Mutational analysis of a minibinder against Psb28

The target is the photosystem II reaction center protein Psb28.

Target sequence: MTARIQLARGTDEQVDDVRVTRNKDGSISVATFSFFKPNCMVQGEAQGFQEITGLFLIDDEGEITCRNVSAKYANGTLVRVEAVHKMEGATEWERFLRFMERYAVTNGMDFNKA

Starting minibinder sequence: MDTEKYIIIPELVYKGKTYYLVIDKETGWEYYFDENGNELDFKENMKLFYYFRYGINLDENEEFEFILFRRRLKQ

Modelled complex:
Amino acid sequence: MTARIQLARGTDEQVDDVRVTRNKDGSISVATFSFFKPNCMVQGEAQGFQEITGLFLIDDEGEITCRNVSAKYANGTLVRVEAVHKMEGATEWERFLRFMERYAVTNGMDFNKA
Amino acid sequence: MDTEKYIIIPELVYKGKTYYLVIDKETGWEYYFDENGNELDFKENMKLFYYFRYGINLDENEEFEFILFRRRLKQ
């Protein structure tokens, strides 16, 4: 019940995929979140979503905040939102992984690891 | 390939080899294939994704751990 992702404060999102890559020694990890049709892109309400101010990963431990978010528009209509969250060191990685595992269980996501 | 459900982007060149990208129109999910129509394995898929989407070359001599979370499709 507790793990949520938001792009605008107060609006829960259902992320379409999260792609993560980690370098060999685990010192750097990069997660790319993709929202093909974010909830703030509700029919007839797209203009309210100038409130996309970041990526907020929220669970019982607190919040991870990322400001590297890009919104792409075509003819005034939001097409896709992407967020890139870079993590340095094991502490940030382990916190992120705990969040993603909680979120994936709660929100019905599959994952593959290579 | 069923083009009513997929977008096909041909002739993507990566390190001297030719690939094509298939995008699922419903989910936005991206799949890379070699020129012979074989779907790339997960690790190769992630390398091409970062290269073509962001211009990042995930090094030829490096070992990366890749993780993909995807929203589960409903029937």
């Amino acid at each position: 019940m507790t793990a949520r992702i938001q792009l605008a404060r107060g609006t829960d999102e259902q992320v379409d995929d999260v792609r993560v890559t980690r370098n060999k020694d685990g010192s750097i990890s990069v997660a790319t979140f993709s929202f093909f049709k974010p909830n703030c892109m509700v029919q007839g309400e797209a203009q309210g979503f100038q409130e996309i101010t970041g990526l907020f990963l929220i669970d019982d431990e607190g919040e991870i905040t990322c400001r590297n978010v890009s919104a792409k528009y075509a003819n005034g209509t939001l097409v896709r939102v992407e967020a890139v969250h870079k993590m340095e060191g094991a502490t940030e990685w382990e916190r992120f992984l705990r969040f993603m595992e909680r979120y994936a269980v709660t929100n019905g996501m599959d994952f593959n690891k290579a | 390939m069923d083009t009513e459900k997929y977008i096909i982007i041909p002739e993507l060149v990566y390190k001297g080899k030719t690939y094509y990208l298939v995008i699922d129109k419903e989910t936005g999910w991206e799949y890379y294939f070699d020129e012979n129509g074989n779907e790339l394995d997960f690790k190769e898929n992630m390398k091409l994704f970062y290269y073509f989407r962001y211009g990042i070359n995930l090094d030829e001599n490096e070992e990366f751990e890749f993780i993909l979370f995807r929203r589960r499709l409903k029937q």

None of these binders was made or assayed, and all structures and effects on binding are predictions.

The first variant changes binder phenylalanine 66 to glutamine, in the fifth strand, and ranks worse than the starting design. Neither design has a reliable position on the target, so no particular contact explains the cost of trading an aromatic ring for a polar amide.

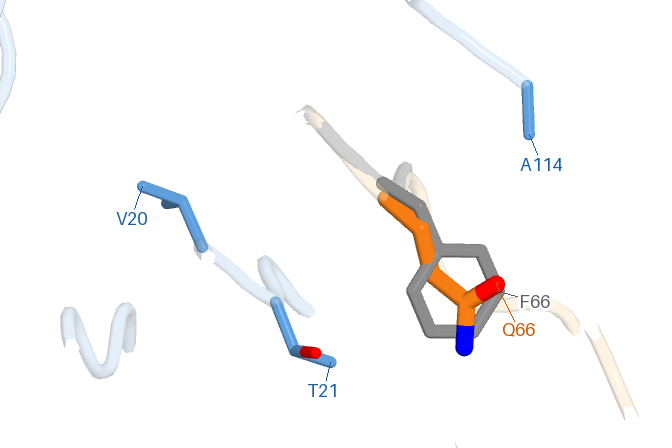
Phenylalanine 66 to glutamine, with the old side chain in gray, the new one in orange, and target Val20, Thr21 and Ala114 in blue. These views use one predicted model apiece and draw its polar contacts as dashes; some don't hold up in repeat predictions, and the text doesn't count them.

Mutating threonine 27 to valine, in a binder loop, leaves computed binding about the same. The valine, which has a methyl in place of the hydroxyl, only grazes target Asp16 and Phe36, and it is not kept.

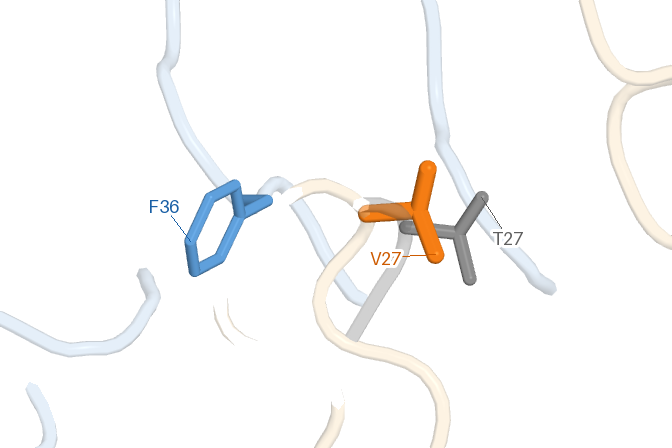
Threonine 27 to valine, with target Phe36.

In the binder's helix, arginine 53 to lysine makes no appreciable difference to the ranking. The positive charge is preserved, and the binder's placement remains uncertain.

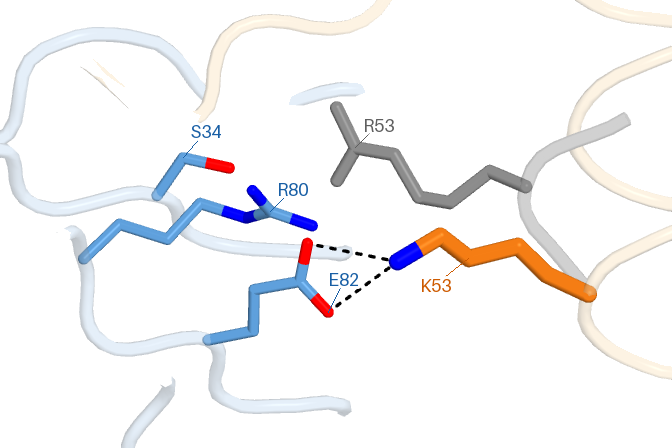
Arginine 53 to lysine, with target Ser34, Arg80 and Glu82.

Lysine 43 to methionine, in the same helix, also ranks level with the start. Replacing this charge with a nonpolar chain yields no well-defined complex.

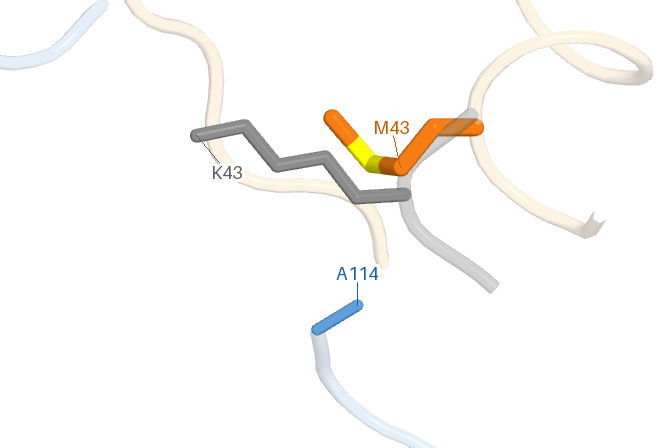
Lysine 43 to methionine, with target Ala114.

Changing leucine 68 to tyrosine in the fifth strand has little effect on predicted binding. There are again no dependable contacts to compare, and the starting sequence remains the best design so far.

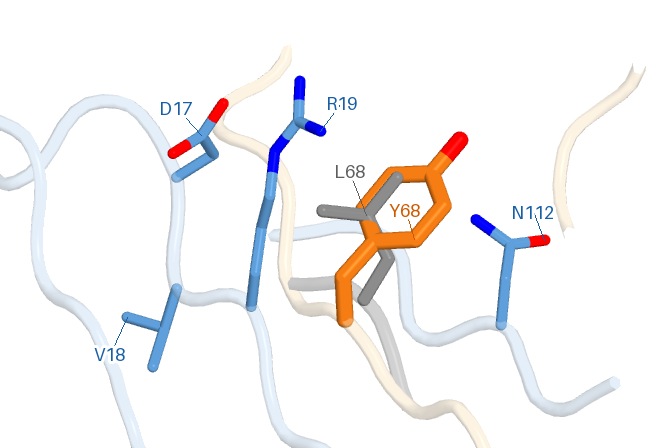
Leucine 68 to tyrosine, with target Asp17, Arg19 and Asn112.

Tyrosine 50 to phenylalanine, in the helix, is predicted to bind better and is carried forward. The binder now takes a defined position, with Phe50 resting against target Arg19, Val20 and Thr21. Since only a hydroxyl is removed, a plausible inference is that this polar group is costly to bury against the target strand.

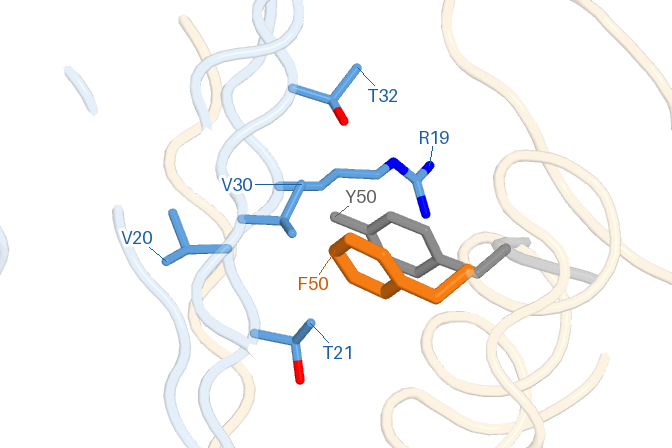
Tyrosine 50 to phenylalanine, with target Arg19, Val20, Thr21 and Thr32.

On this new background, isoleucine 67 to tyrosine ranks about the same. This fifth-strand position keeps its backbone hydrogen bond to target Val20 and its packing against Val20 and Lys113, while the ring also reaches Trp93 and Phe111. Contacts with target Ile28 and Thr32 are lost elsewhere, perhaps offsetting the additions.

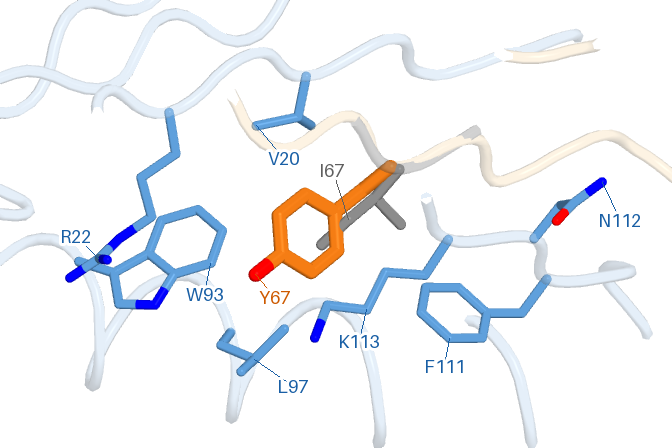
Isoleucine 67 to tyrosine, with target Val20, Trp93, Phe111 and Lys113.

Isoleucine 67 to serine is likewise neutral in the calculation, so isoleucine stays. Serine touches target Phe111 instead of packing against Val20 and Lys113, but the backbone bond to Val20 survives. That bond, common to all three residues, may matter more than side-chain size.

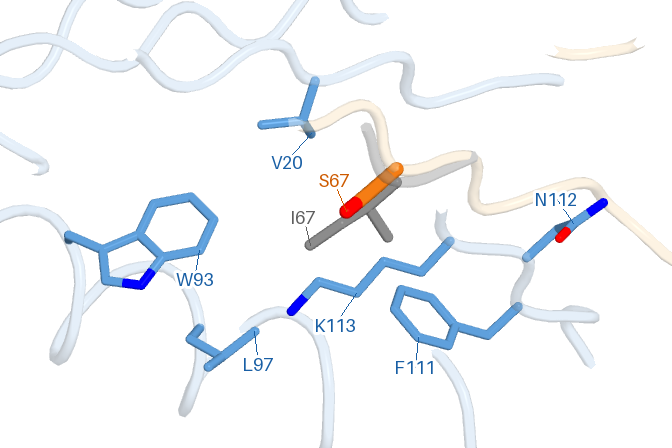
Isoleucine 67 to serine, with target Val20, Phe111 and Lys113.

Computed binding holds steady on shortening glutamate 62 to aspartate. The loop glutamate only brushes target Asn23 and the aspartate has no persistent partner, so little appears to be at stake. The mutation is set aside.

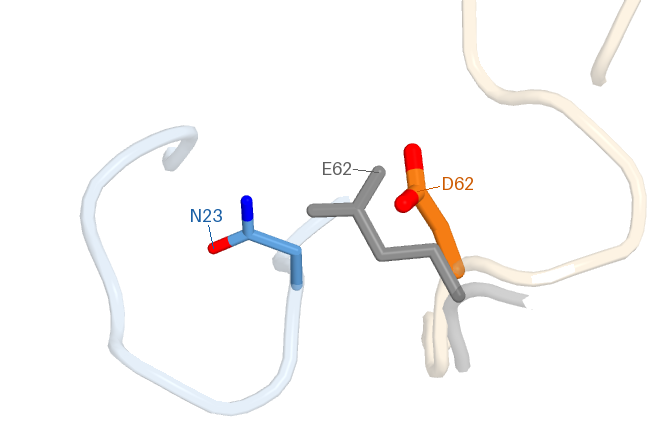
Glutamate 62 to aspartate, with target Asn23.

With methionine 46 to glutamate, predicted binding is far weaker. The helix methionine lies against target Arg19, whereas the variant can no longer be placed reliably. Although an acid might seem a natural partner for arginine, the result suggests that nonpolar packing is what serves here.

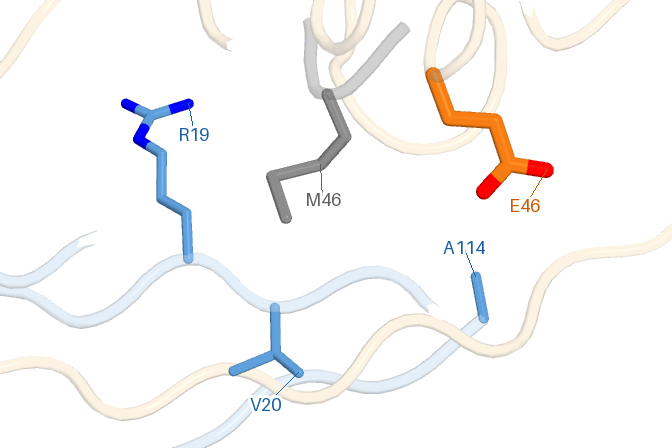
Methionine 46 to glutamate, laid onto the earlier design's pose, with target Arg19, Val20 and Ala114.

Phenylalanine 64 to leucine ranks alongside the best design so far and does not replace it. The smaller loop residue still meets target Asn23 but loses Ile28, while binder Glu65 gains a salt bridge to target Arg22. These shifts may roughly cancel.

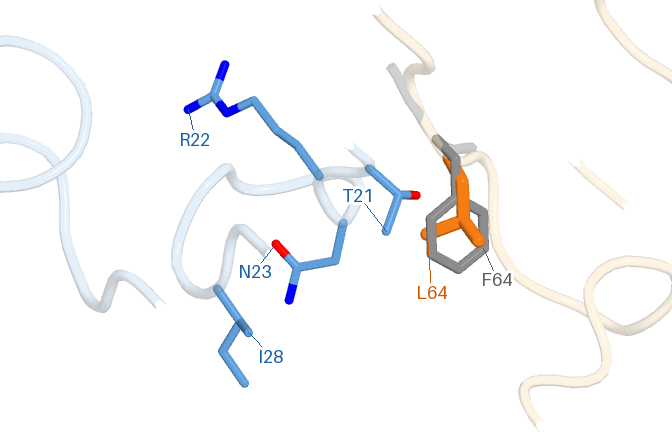
Phenylalanine 64 to leucine, with target Arg22, Asn23 and Ile28.

The calculation favors phenylalanine 69 to tryptophan, which joins Phe50 in the best design so far. Both residues pair through the fifth-strand backbone with target Val18 and nestle against Val18, Met100, Met109 and Phe111. Tryptophan gives up target Val20 and Ala104 and reaches Leu97, and its larger ring probably fills this hydrophobic pocket better. New polar links, from binder Tyr54 to target Glu82 and binder Glu65 to target Arg22, may contribute.

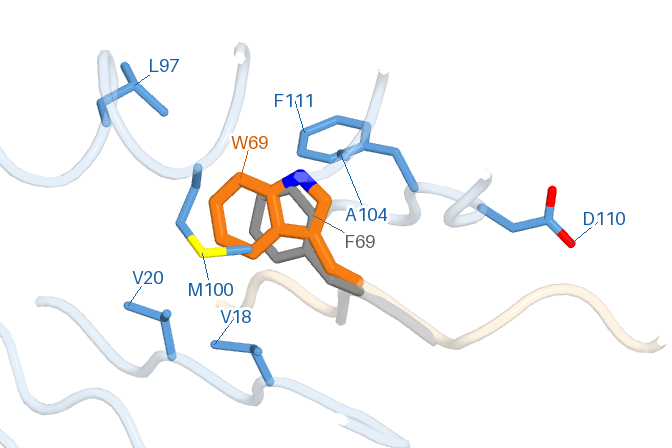
Phenylalanine 69 to tryptophan, with target Val18, Leu97, Met100 and Phe111.

When leucine 58 is changed to phenylalanine, computed binding goes up, and the mutation is retained. Either loop residue only skims target Thr21, so the local contacts do not explain the gain. Elsewhere, binder Ile56 regains target Ile28 and binder Glu62 hydrogen bonds to target Asn23, although other contacts lapse, including the salt bridge to target Arg22.

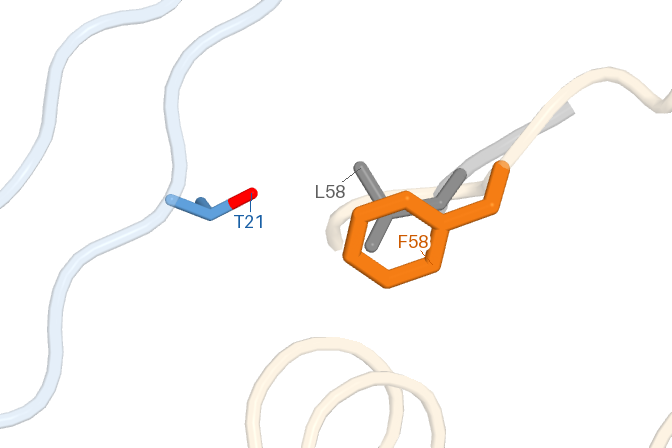
Leucine 58 to phenylalanine, with target Thr21.

Glutamate 65 to lysine leaves the ranking essentially unchanged and is not adopted. A salt bridge with target Lys113 becomes a close approach of like charges, yet the backbone hydrogen bonds to target Thr21 and Arg22 persist. As at position 67, strand pairing seems to outweigh side-chain identity.

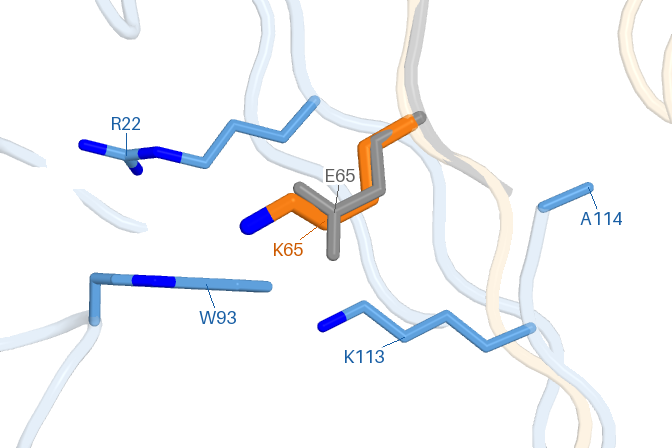
Glutamate 65 to lysine, with target Arg22 and Lys113.

Leucine 68 to tyrosine, now made in the best design so far, is again neither favored nor disfavored. Both residues contact target Asp17 and pair with the backbone of Asn112. Tyrosine adds a hydrogen bond to Asp17 and packing against Arg19, but these extra contacts bring no evident benefit, and leucine stays.

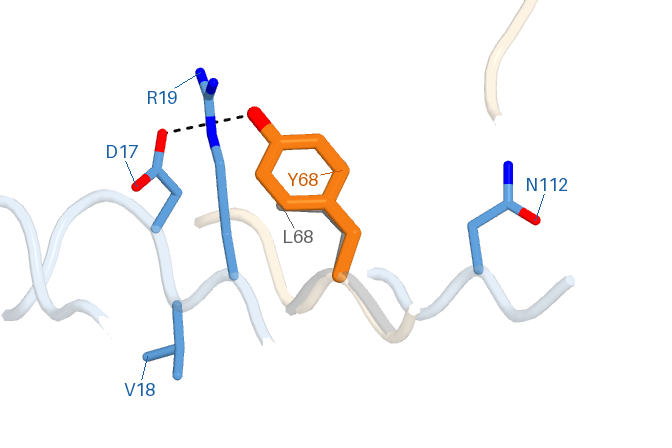
Leucine 68 to tyrosine, with target Asp17, Val18, Arg19 and Asn112.

Tryptophan 29 to phenylalanine, in the fourth strand, gives stronger predicted binding and is carried forward. The tryptophan has no lasting contact with the target, whereas phenylalanine settles against target Asp16 and Asp17. The smaller ring presumably fits more easily beside that strand.

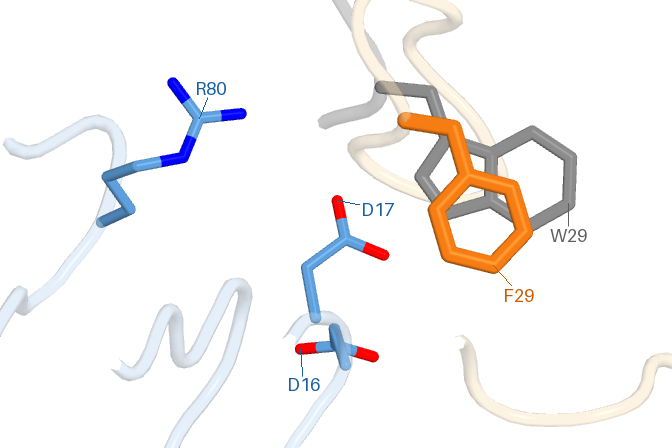
Tryptophan 29 to phenylalanine, with target Asp16, Asp17 and Arg80.

Phenylalanine 66 to glutamate sends computed binding sharply down. Phe66 leans on target Thr21 and pairs with the backbone of target Ala114, but with glutamate the complex loses its defined arrangement. Together with the earlier glutamine result, this suggests a need for a nonpolar side chain here.

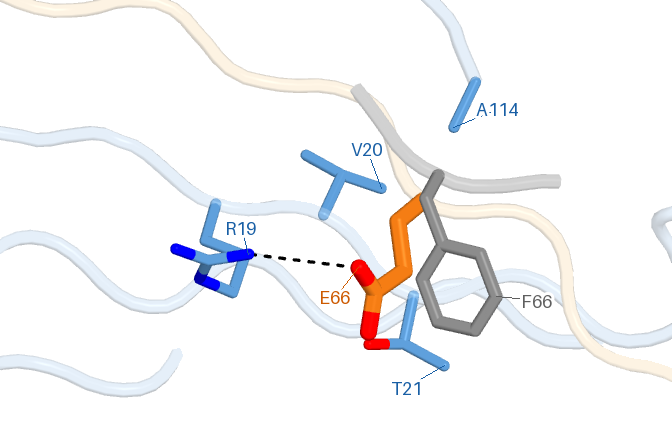
Phenylalanine 66 to glutamate, with target Thr21 and Ala114.

Repeated on the current background, arginine 53 to lysine ranks about the same, and arginine is kept. Lysine preserves the salt bridge to target Glu82 and avoids the close approach to target Arg80. Any relief of repulsion may be balanced by losses elsewhere, including the hydrogen bond from binder Tyr54 to target Glu82.

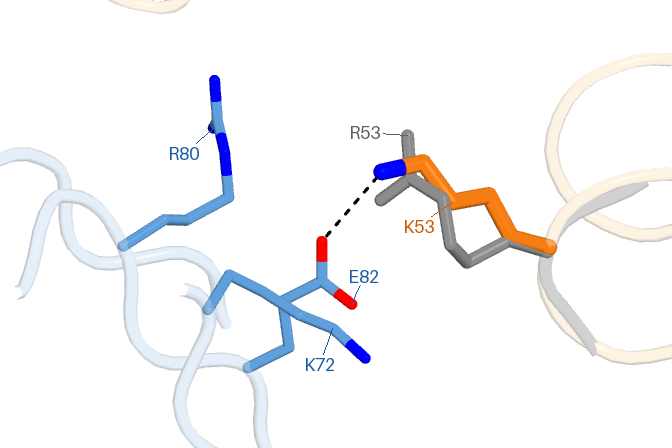
Arginine 53 to lysine, with target Lys72, Arg80 and Glu82.

Tyrosine 31 to aspartate, in the fourth strand, ranks better and is retained. The tyrosine has no stable target contact, and the aspartate only just reaches target Arg19, so a loose attraction between opposite charges is one possible reason. The benefit could also be indirect: binder Glu30 gains a backbone hydrogen bond to target Arg19, and binder Glu65 and Trp69 recover their contacts with target Arg22 and Leu97, respectively.

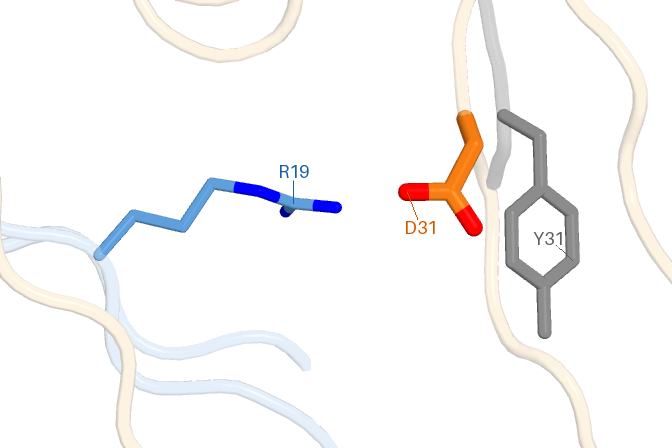
Tyrosine 31 to aspartate, with target Arg19.

This variant is the best overall, combining Phe29, Asp31, Phe50, Phe58 and Trp69. It ranks far better than the starting design, and its interface is predicted with confidence.

Final sequence: MDTEKYIIIPELVYKGKTYYLVIDKETGFEDYFDENGNELDFKENMKLFFYFRYGINFDENEEFEFILWRRRLKQ

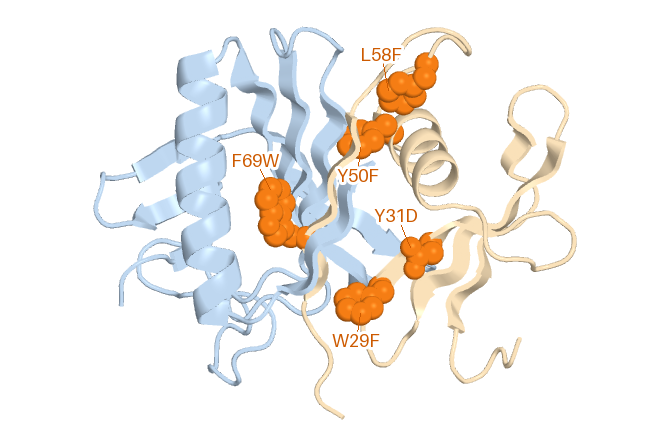
The final complex, with the target in pale blue, the binder in pale orange and the side chains that differ from the start as orange spheres.

The predictions favor a binder whose residues 65 to 72 form backbone hydrogen bonds with two stretches of Psb28, Asp16 to Arg22 on one side and Gly108 to Ala114 on the other. Along this segment, tryptophan is preferred to phenylalanine at 69, in the hydrophobic pocket lined by target Val18, Phe96, Leu97, Met100, Met109 and Phe111, and phenylalanine is preferred at 66, against target Thr21. Positions 65, 67 and 68 tolerate the substitutions tried. Binder Arg70, Arg71 and Arg72 form salt bridges with target Asp17, Asp16 and Asp110, respectively, although no variant tests their importance.

On the binder's helix, the calculation favors nonpolar side chains over target Arg19 to Thr21, with methionine at 46 and phenylalanine at 50, while either arginine or lysine at 53 can pair with target Glu82. At the margins of the interface it prefers phenylalanine at 29 and 58 and aspartate at 31. The choices it disfavors are tryptophan at 29, tyrosine at 50, glutamine at 66 and, above all, glutamate in place of the nonpolar residues at 46 and 66.